The binder covers a surface formed by a helix near the start of the target chain, the loop that follows it and the edges of neighbouring helices. The target is a DUF739 family protein from Dialister invisus, possibly just one domain of it, and the binder is an antibody Fv. All structures and effects on binding here are computed rather than measured.

Target sequence: MVNLKKLNQSIIQSGVKKEYIAKELGITSQALYNKLKGKVEFKVSEVYNISKILRLTQEDITSIFFTQNVEFKSTKKVR

Starting binder: VH: QVQLQESGAELVRPGASVKLSCKASGYTFTNSAMNWVKQRPGQGLEWIGNIGPQTGSTNYNQKFKDKATLTVDKSSNTAYIQLSSPTSEDSAVYYCTRYHDGPFYWGQGTTLTVSA VL: DIQLTQSPALMSASPGEKVTMTCSASSSLIIIYWYQQKPRSSPKPWIYLTDSLASGVPARFSGSGSGTSYSLTISSMEAEDAATYYCQQAEDDPWTFGGGTKLELK

Predicted structure:
């Protein structure tokens, strides 16, 4: 589940244009607005790319895009 | 603590270009844009635009696109707003404001008076 | 542009009264910011992310709302709370502010 408040705050504080974000994600500005309002889900590739554009830390990415208060522990021991 | 120190009050004649400054200081690392806001007495608050501190990238409110030019000097951590061809409509308090750790912090404001 | 309409424009409250003021948006939002401004002072951050209190803001203040309807509440009015309060959105450019609610001590 996406934490829309934290995501929108990250965009707001950065001053990066939403049009630029939409262009870099390969979607329309309207499609981006729908995703930012929670009407449409982000694709995994879009999460990766928007995180790069906004220079999000790993902690930010986790708190924004993986927020259901259910921590998915890393399975690195299996790997 | 982050502080935004704006330049002092200005009195200018119509048409005389003016440049206001906003210097950030304190403990801060941020990719946050610097925003500028105009407040006329009794008329509320209007966003002018913002500028990215590292790239110099700007976003303008269309209302101010032909009036204001935003710049930044990264070495002095100072943002500037230049107002072209000032008229009495440009008389206002001009604030800079920037995100820090949740809220947006504001400078003290610069009063600009455009005399007849 | 997203218009923010604050209501009421002017209100009074006695010490101890509960105060509620509203901010209505012309389009659905996720985040509202609130500022307190006293005469001859810059706006001070008051509430951010709709419901988070800025540093130093007394616990008697709270923010709430979603979509197009937001509010700022003071559980018990104090004399120092007399000020003008502005709501603000920054989700769409241009940023827009409400016209303000002036809160006076009765």
């Amino acid at each position: 589940m996406v934490n829309l408040k934290k995501l929108n705050q990250s965009i707001i504080q950065s001053g990066v244009k939403k049009e630029y974000i939409a262009k870099e994600l390969g979607i329309t500005s309207q499609a981006l607005y729908n995703k930012l309002k929670g009407k449409v889900e982000f694709k995994v590739s879009e999460v990766y790319n928007i995180s790069k554009i906004l220079r999000l830390t790993q902690e930010d990415i986790t708190s924004i895009f993986f927020t259901q208060n259910v921590e998915f522990k890393s399975t690195k021991k299996v790997r | 603590q982050v502080q935004l120190q704006e330049s002092g009050a200005e009195l200018v004649r119509p048409g005389a270009s003016v440049k206001l400054s906003c210097k950030a200081s304190g403990y801060t690392f941020t990719n946050s844009a610097m925003n500028w806001v105009k407040q006329r007495p009794g008329q509320g608050l209007e966003w002018i635009g913002n500028i990215g501190p590292q790239t110099g990238s700007t976003n303008y409110n269309q209302k101010f696109k032909d009036k204001a030019t935003l710049t930044v000097d990264k070495s002095s951590n100072t943002a500037y707003i230049q107002l072209s061809s000032p008229t009495s409509e440009d008389s206002a308090v001009y604030y800079c404001t920037r995100y820090h750790d949740g809220p947006f912090y504001w400078g003290q404001g610069t009063t600009l008076t455009v005399s007849a | 542009d997203i218009q923010l309409t604050q209501s009421p424009a002017l209100m009074s409250a006695s010490p101890g009264e509960k105060v509620t003021m509203t901010c209505s948006a012309s389009s659905s939002l996720i985040i509202i910011y609130w500022y307190q401004q006293k005469p001859r002072s810059s706006p001070k951050p008051w509430i951010y992310l709709t419901d988070s209190l800025a540093s130093g803001v007394p616990a008697r203040f709270s923010g709430s709302g979603s979509g197009t309807s937001y509010s700022l509440t003071i559980s018990s009015m104090e004399a120092e709370d007399a000020a003008t309060y502005y709501c603000q959105q920054a989700e769409d450019d241009p940023w827009t502010f409400g016209g303000g609610t002036k809160l006076e001590l009765k």

Binder residues carry H: or L: for the heavy or light chain, and target residues have no prefix. Numbering runs sequentially along each chain, not by an antibody scheme. At the outset, the light chain lies along the helix from L4 to I12 and reaches K18 and K37, while the heavy chain covers Q9 to K17 and meets R55. Each step modifies the running best, initially this starting binder.

The first step pairs L:Y33R with L:A90D, and the predicted consequence for complex formation is a large loss. L:Y33 in CDR-L1 had hydrogen-bonded to Q9, and L:A90 in CDR-L3 had rested against I12. The variant cannot be placed reliably, so its contacts are unknown, but a charge beside the nonpolar I12 is plausibly costly.

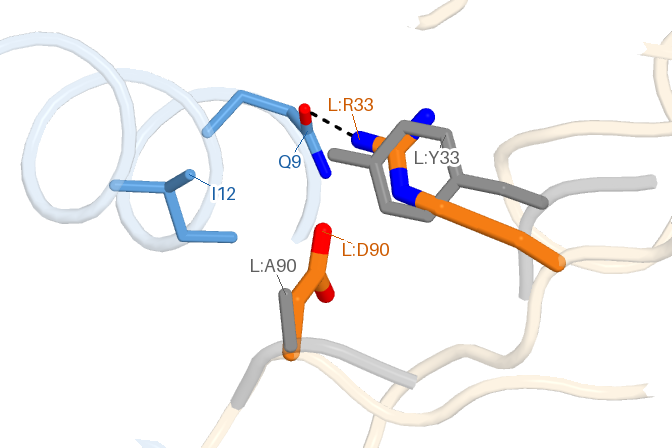
L:Y33R and L:A90D near target Q9 and I12, with old side chains in gray, new ones in orange and target residues in blue. Each close-up shows one of several predicted models, with close polar atoms joined by dashes; only those that persist from model to model count as bonds in the text.

The computed outcome of H:Y99F with L:I31Y is a loss of binding. In CDR-H3, phenylalanine stays against Q9 and Q13 and adds I12, but lacks the hydrogen bond to Q13. In CDR-L1, tyrosine keeps K5 and N8 but leaves Q9, and neighbouring L:I30 slips off L4 and K5. The larger ring may disturb the loop's fit.

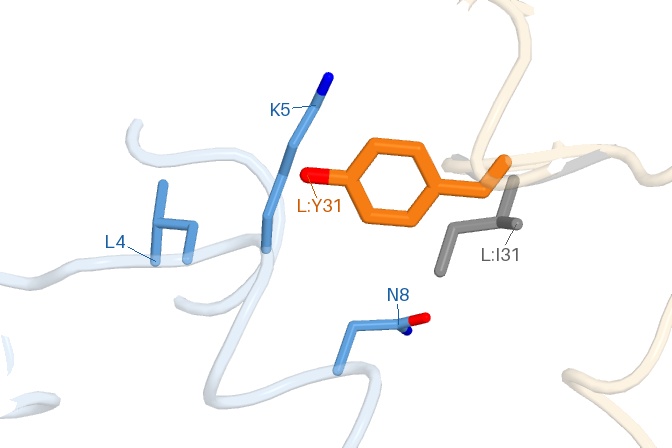
L:I31Y near target L4, K5 and N8, with the old binder laid onto the new pose.

With L:A90E and L:D92F present, the binder's hold is expected to loosen greatly. These CDR-L3 positions had contacted I12 and grazed K18, respectively. No dependable pose emerges. Again an acid replaces the alanine facing I12, though removing a negative charge near K18 could also matter.

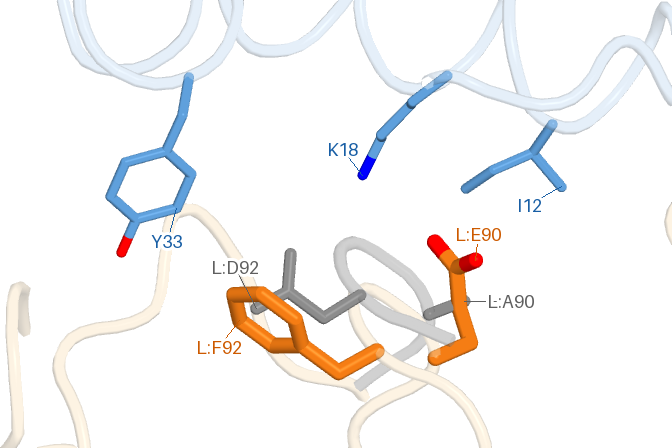
L:A90E and L:D92F near target I12, K18 and Y33.

In the variant with L:I30W, L:D51M and L:E91S, the modelled bond with the target is far weaker than in the running best. L:I30 had nestled among L4, K5 and K37, while L:D51 and L:E91 had formed salt bridges with K5 and K37. The new pose is uncertain, and either tryptophan's bulk or the missing acids could be responsible.

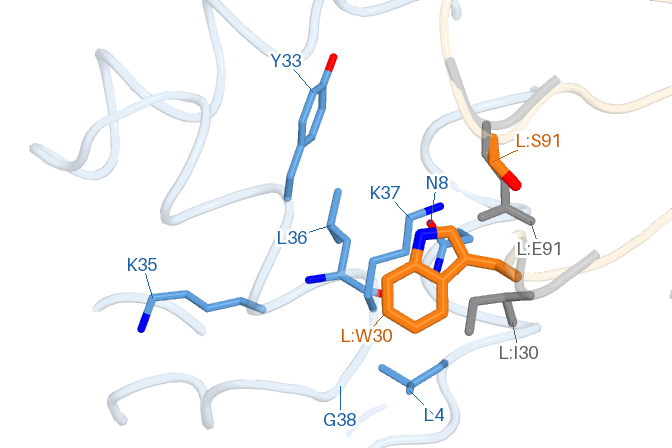
L:I30W and L:E91S near target L4, N8, L36 and K37, with the variant laid onto the earlier pose.

If the binder receives H:G52N, L:L49T and L:W95R, it is predicted to bind more strongly. Tryptophan in CDR-L3 had only skimmed I12, whereas arginine lies against it and hydrogen-bonds to its backbone, a role suited to a long chain with a polar tip. H:N52 just reaches S14, and L:T49 keeps Q9 but gives up a backbone hydrogen bond to K5. Arginine is a plausible contributor, though untested alone. All three changes carry forward.

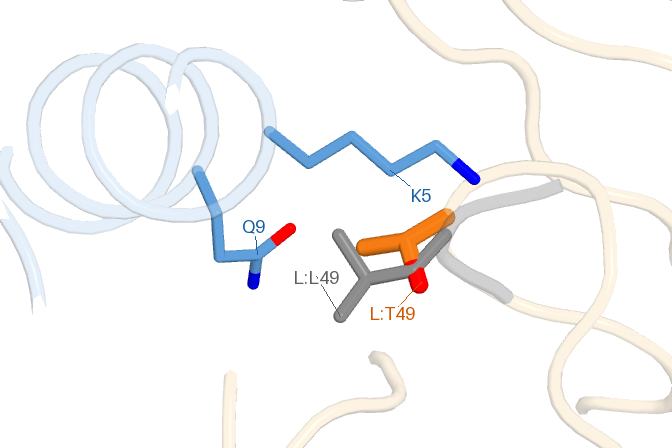
L:L49T near target K5 and Q9.

The computed affinity of the variant with H:A33T and L:Y33H comes out far behind the running best. H:A33 in CDR-H1 had made a backbone-to-backbone hydrogen bond with Q13, and L:Y33 had bonded to Q9. With no trustworthy pose, we can only suspect that branched threonine crowds this close approach, or that histidine substitutes poorly.

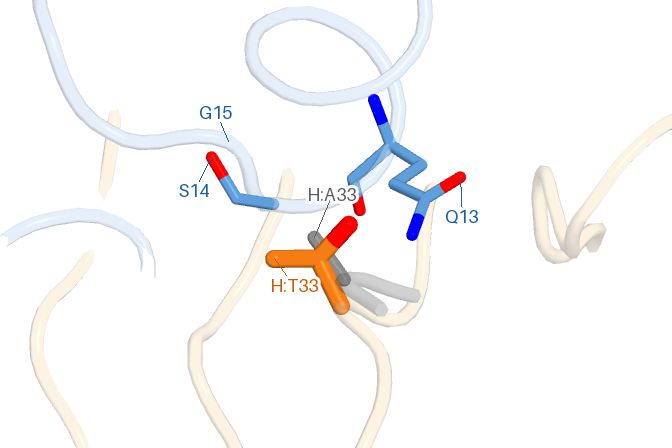
H:A33T near target Q13, S14 and G15, with the variant laid onto the earlier pose.

Next come L:S28Y and L:I32V, both in CDR-L1, and the predicted consequence is a gain in binding. L:Y28 makes the same backbone hydrogen bond to K37 as serine did, and L:V32, like isoleucine, has no lasting target contact. The contacts do not explain the gain. Both changes are kept.

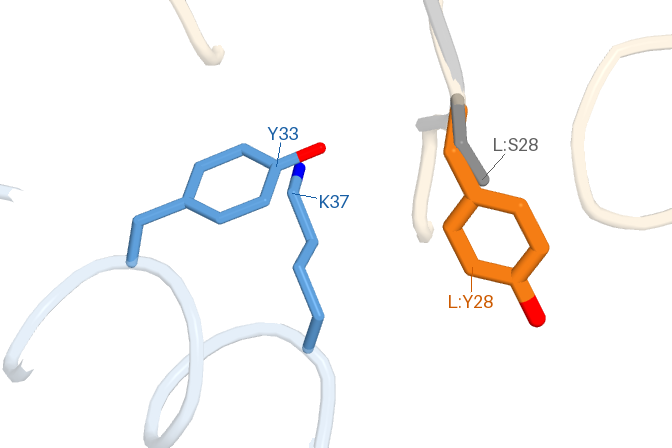
L:S28Y near target Y33 and K37.

The modelled outcome of L:Y33T with L:D51Y is a large loss of binding. The short threonine no longer reaches Q9. In CDR-L2, tyrosine leans on K5 but cannot pair with its charge as aspartate did. Both changes so far at L:D51 accompany large losses, suggesting that the salt bridge matters.

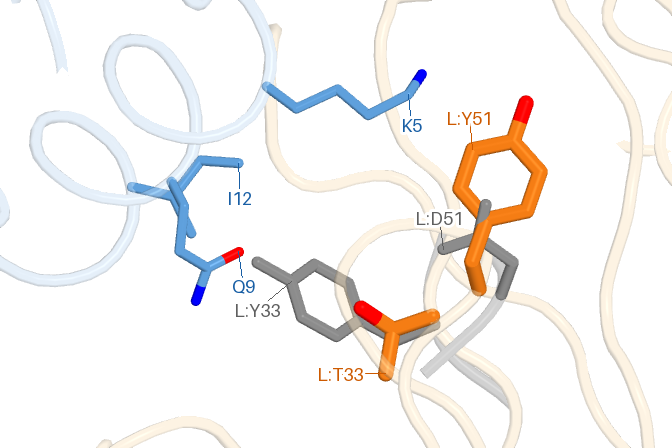
L:D51Y and L:Y33T near target K5, Q9 and I12.

Provided H:A33G and L:Y33F are present, the predicted hold loosens. Glycine preserves the backbone bond with Q13, while phenylalanine trades the hydrogen bond to Q9 for contact with I12. H:N59 also loses its bond to G15, and H:Y99 switches its hydrogen bond from Q13 to Q9. Glycine's flexibility or the missing hydroxyl may underlie this rearrangement.

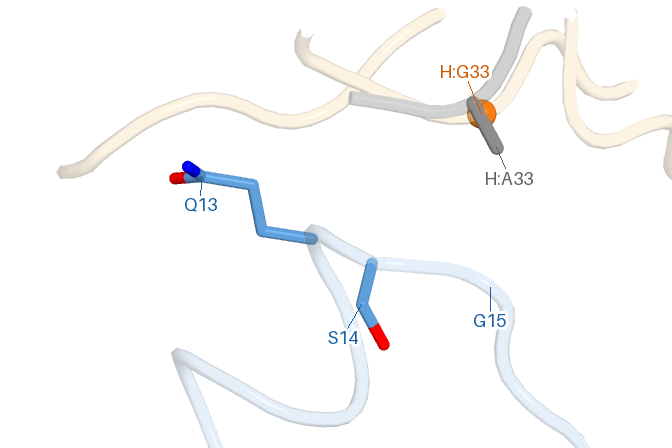
H:A33G near target Q13, S14 and G15.

In the variant with L:I31T and L:D51G, the computed bond is much weaker than in the running best. Isoleucine had spanned K5, Q9 and I12, but the smaller, polar threonine touches only K5. Glycine abandons the salt bridge to K5. Both changes thin the coverage of the same helix, a likely reason for the loss.

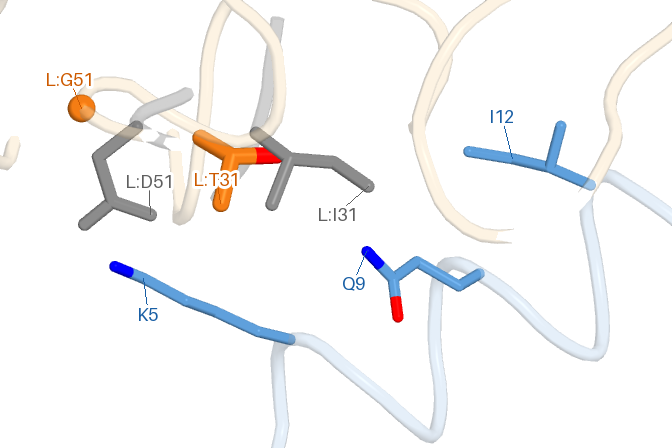
L:I31T and L:D51G near target K5, Q9 and I12.

Given H:F29D and H:N31F in CDR-H1, the binder is expected to bind more strongly. H:N31 had touched only R55, while phenylalanine spreads over S14, V16, L54 and R55, a patch whose nonpolar groups suit an aromatic ring. Nearby, CDR-H2 gains hydrogen bonds to S14 and K17. Position H:29 has no stable target contact before or after, so the ring is the likelier cause, though not isolated. Both changes join the running best.

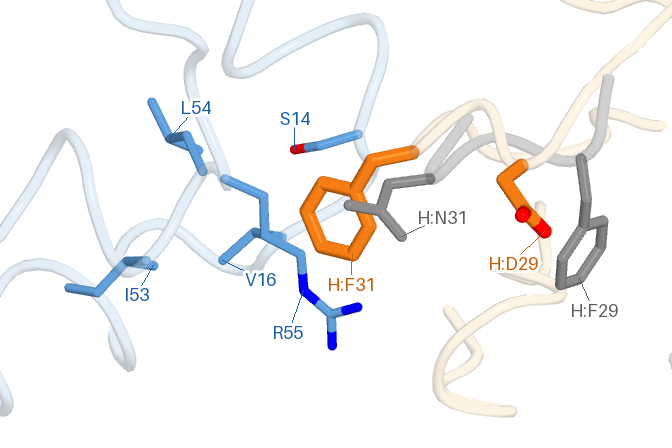
H:N31F and H:F29D near target S14, V16, L54 and R55.

The predicted affinity with L:Y33E and L:T50S comes out about even with the running best. Glutamate only brushes Q9, where tyrosine had packed and hydrogen-bonded, and serine grazes K5 as threonine did. L:T49 regains a backbone bond to K5, perhaps compensating. The hydrogen bond from L:Y33 thus appears dispensable here, and cannot simply explain the earlier losses. Neither change is kept.

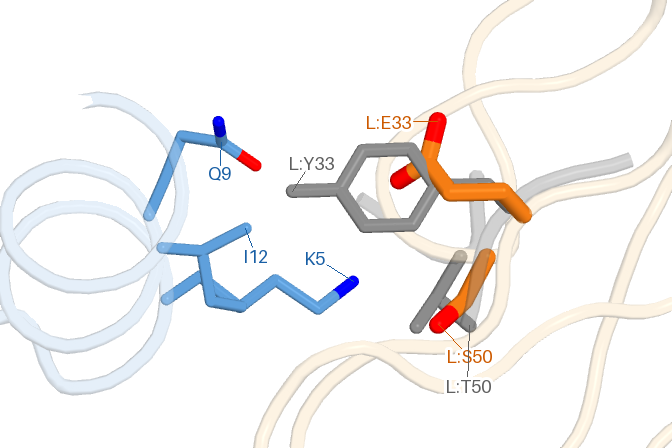
L:Y33E and L:T50S near target K5, Q9 and I12.

For H:F31Y with L:I31Y, the computed consequence is a large loss of binding. H:Y31 leaves the patch around V16 and L54, making only glancing contact with Q13 and D60, and CDR-H2 loses its bonds to S14 and K17. The added hydroxyl may fit that patch poorly. However, L:Y31 leaves Q9 and I12 and featured in an earlier loss, so either change could be responsible.

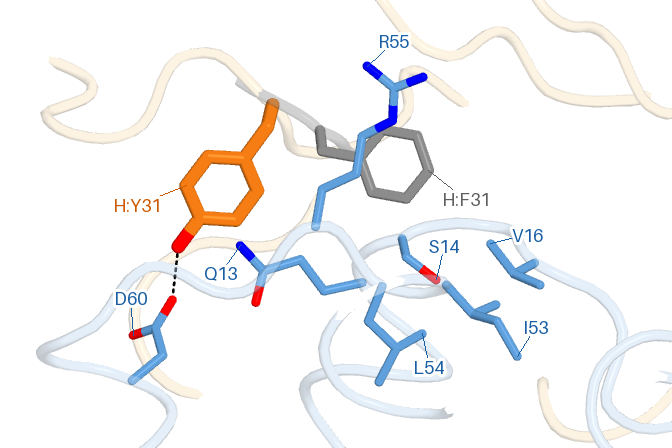
H:F31Y near target Q13, V16, L54, R55 and D60.

The modelled outcome of H:F104Y with L:T49L is no real change in binding. In CDR-H3, tyrosine exchanges contact with I12 for a hydrogen bond to Q9. The restored leucine keeps Q9 and both lies against K5 and bonds to it through the backbone, while H:Y99 loses its bond to Q13. These trades seem to balance, and the running best stands.

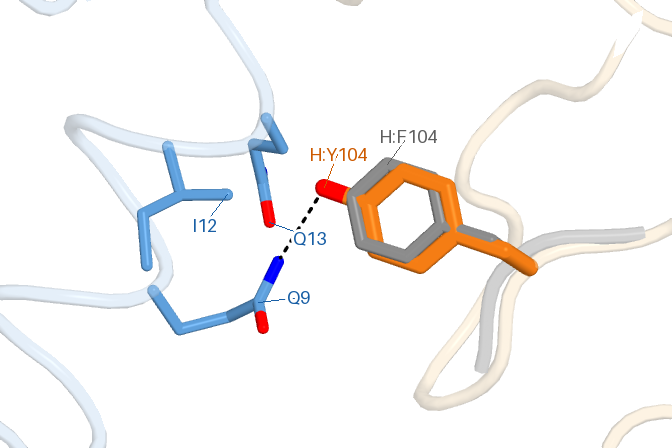
H:F104Y near target Q9, I12 and Q13.

With H:F31D and L:I30G present, the hold is predicted to loosen sharply. Aspartate forms a salt bridge with R55 but leaves S14, V16 and L54. Glycine surrenders all of isoleucine's contact with L4, K5, N8 and K37. The new charge pair apparently cannot repay so much lost packing.

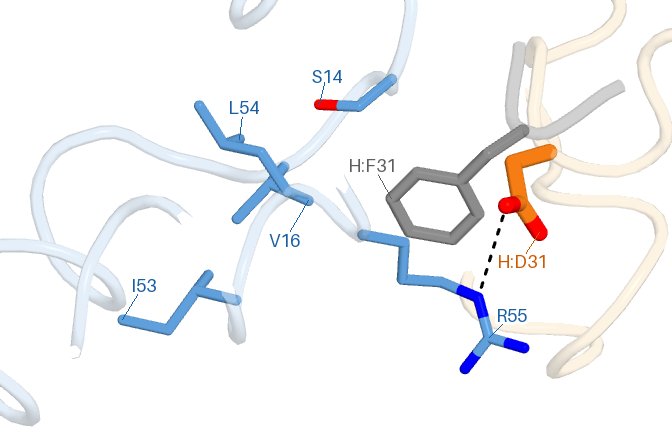
H:F31D near target S14, V16, L54 and R55.

In the variant with H:N52Y, H:N59S and L:A90P, the computed bond is far weaker than in the running best. In CDR-H2, tyrosine lies on G15 and K17 instead of bonding to the S14 backbone, and serine keeps the bond to K17 but not to G15. Proline still contacts I12. H:F31 loses S14, V16 and L54, suggesting that these changes displace the heavy chain from that patch.

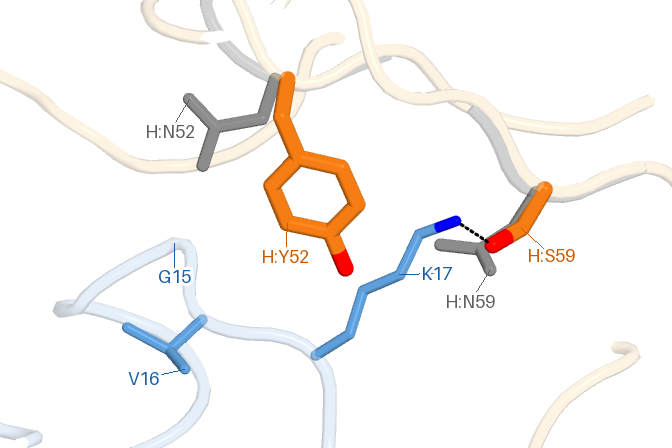
H:N52Y and H:N59S near target G15, V16 and K17, with the old binder laid onto the new pose.

The best design overall carries H:F29D, H:N31F, H:G52N, L:S28Y, L:I32V, L:L49T and L:W95R. It is predicted to bind far better than the starting binder, with a confidently modelled interface.

Final binder: VH: QVQLQESGAELVRPGASVKLSCKASGYTDTFSAMNWVKQRPGQGLEWIGNINPQTGSTNYNQKFKDKATLTVDKSSNTAYIQLSSPTSEDSAVYYCTRYHDGPFYWGQGTTLTVSA VL: DIQLTQSPALMSASPGEKVTMTCSASSYLIIVYWYQQKPRSSPKPWIYTTDSLASGVPARFSGSGSGTSYSLTISSMEAEDAATYYCQQAEDDPRTFGGGTKLELK

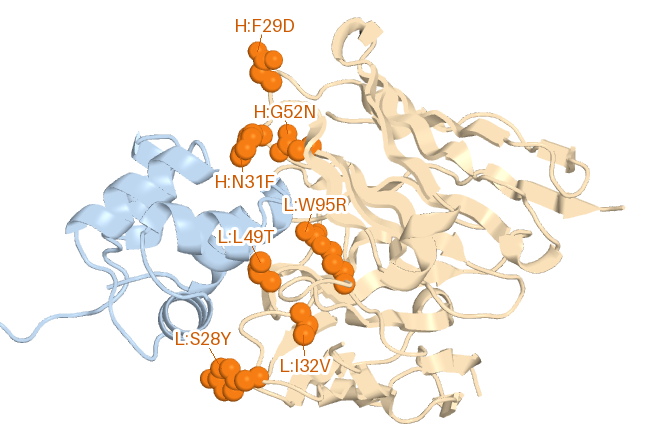
The whole final complex, with the target in pale blue, the binder in pale orange and side chains that differ from the start as orange spheres.

Although no change was tested alone, the predictions favor nonpolar packing framed by polar contacts. They favor phenylalanine at H:31 over V16 and L54, isoleucines at L:30 and L:31 along the helix, and small alanines at L:90 beside I12 and H:33 beside Q13. Around these, they favor acids at L:51, L:91 and L:92 facing the target's lysines, arginine at L:95 reaching the I12 backbone, and asparagines at H:52 and H:59 bonding to S14, G15 and K17. H:104 and L:49 show some tolerance, while at L:33 only glutamate replaces tyrosine without a predicted loss. The predictions argue against putting an acid at L:90, enlarging or shrinking L:30 and L:31, removing the charge at L:51, or making H:31 more polar.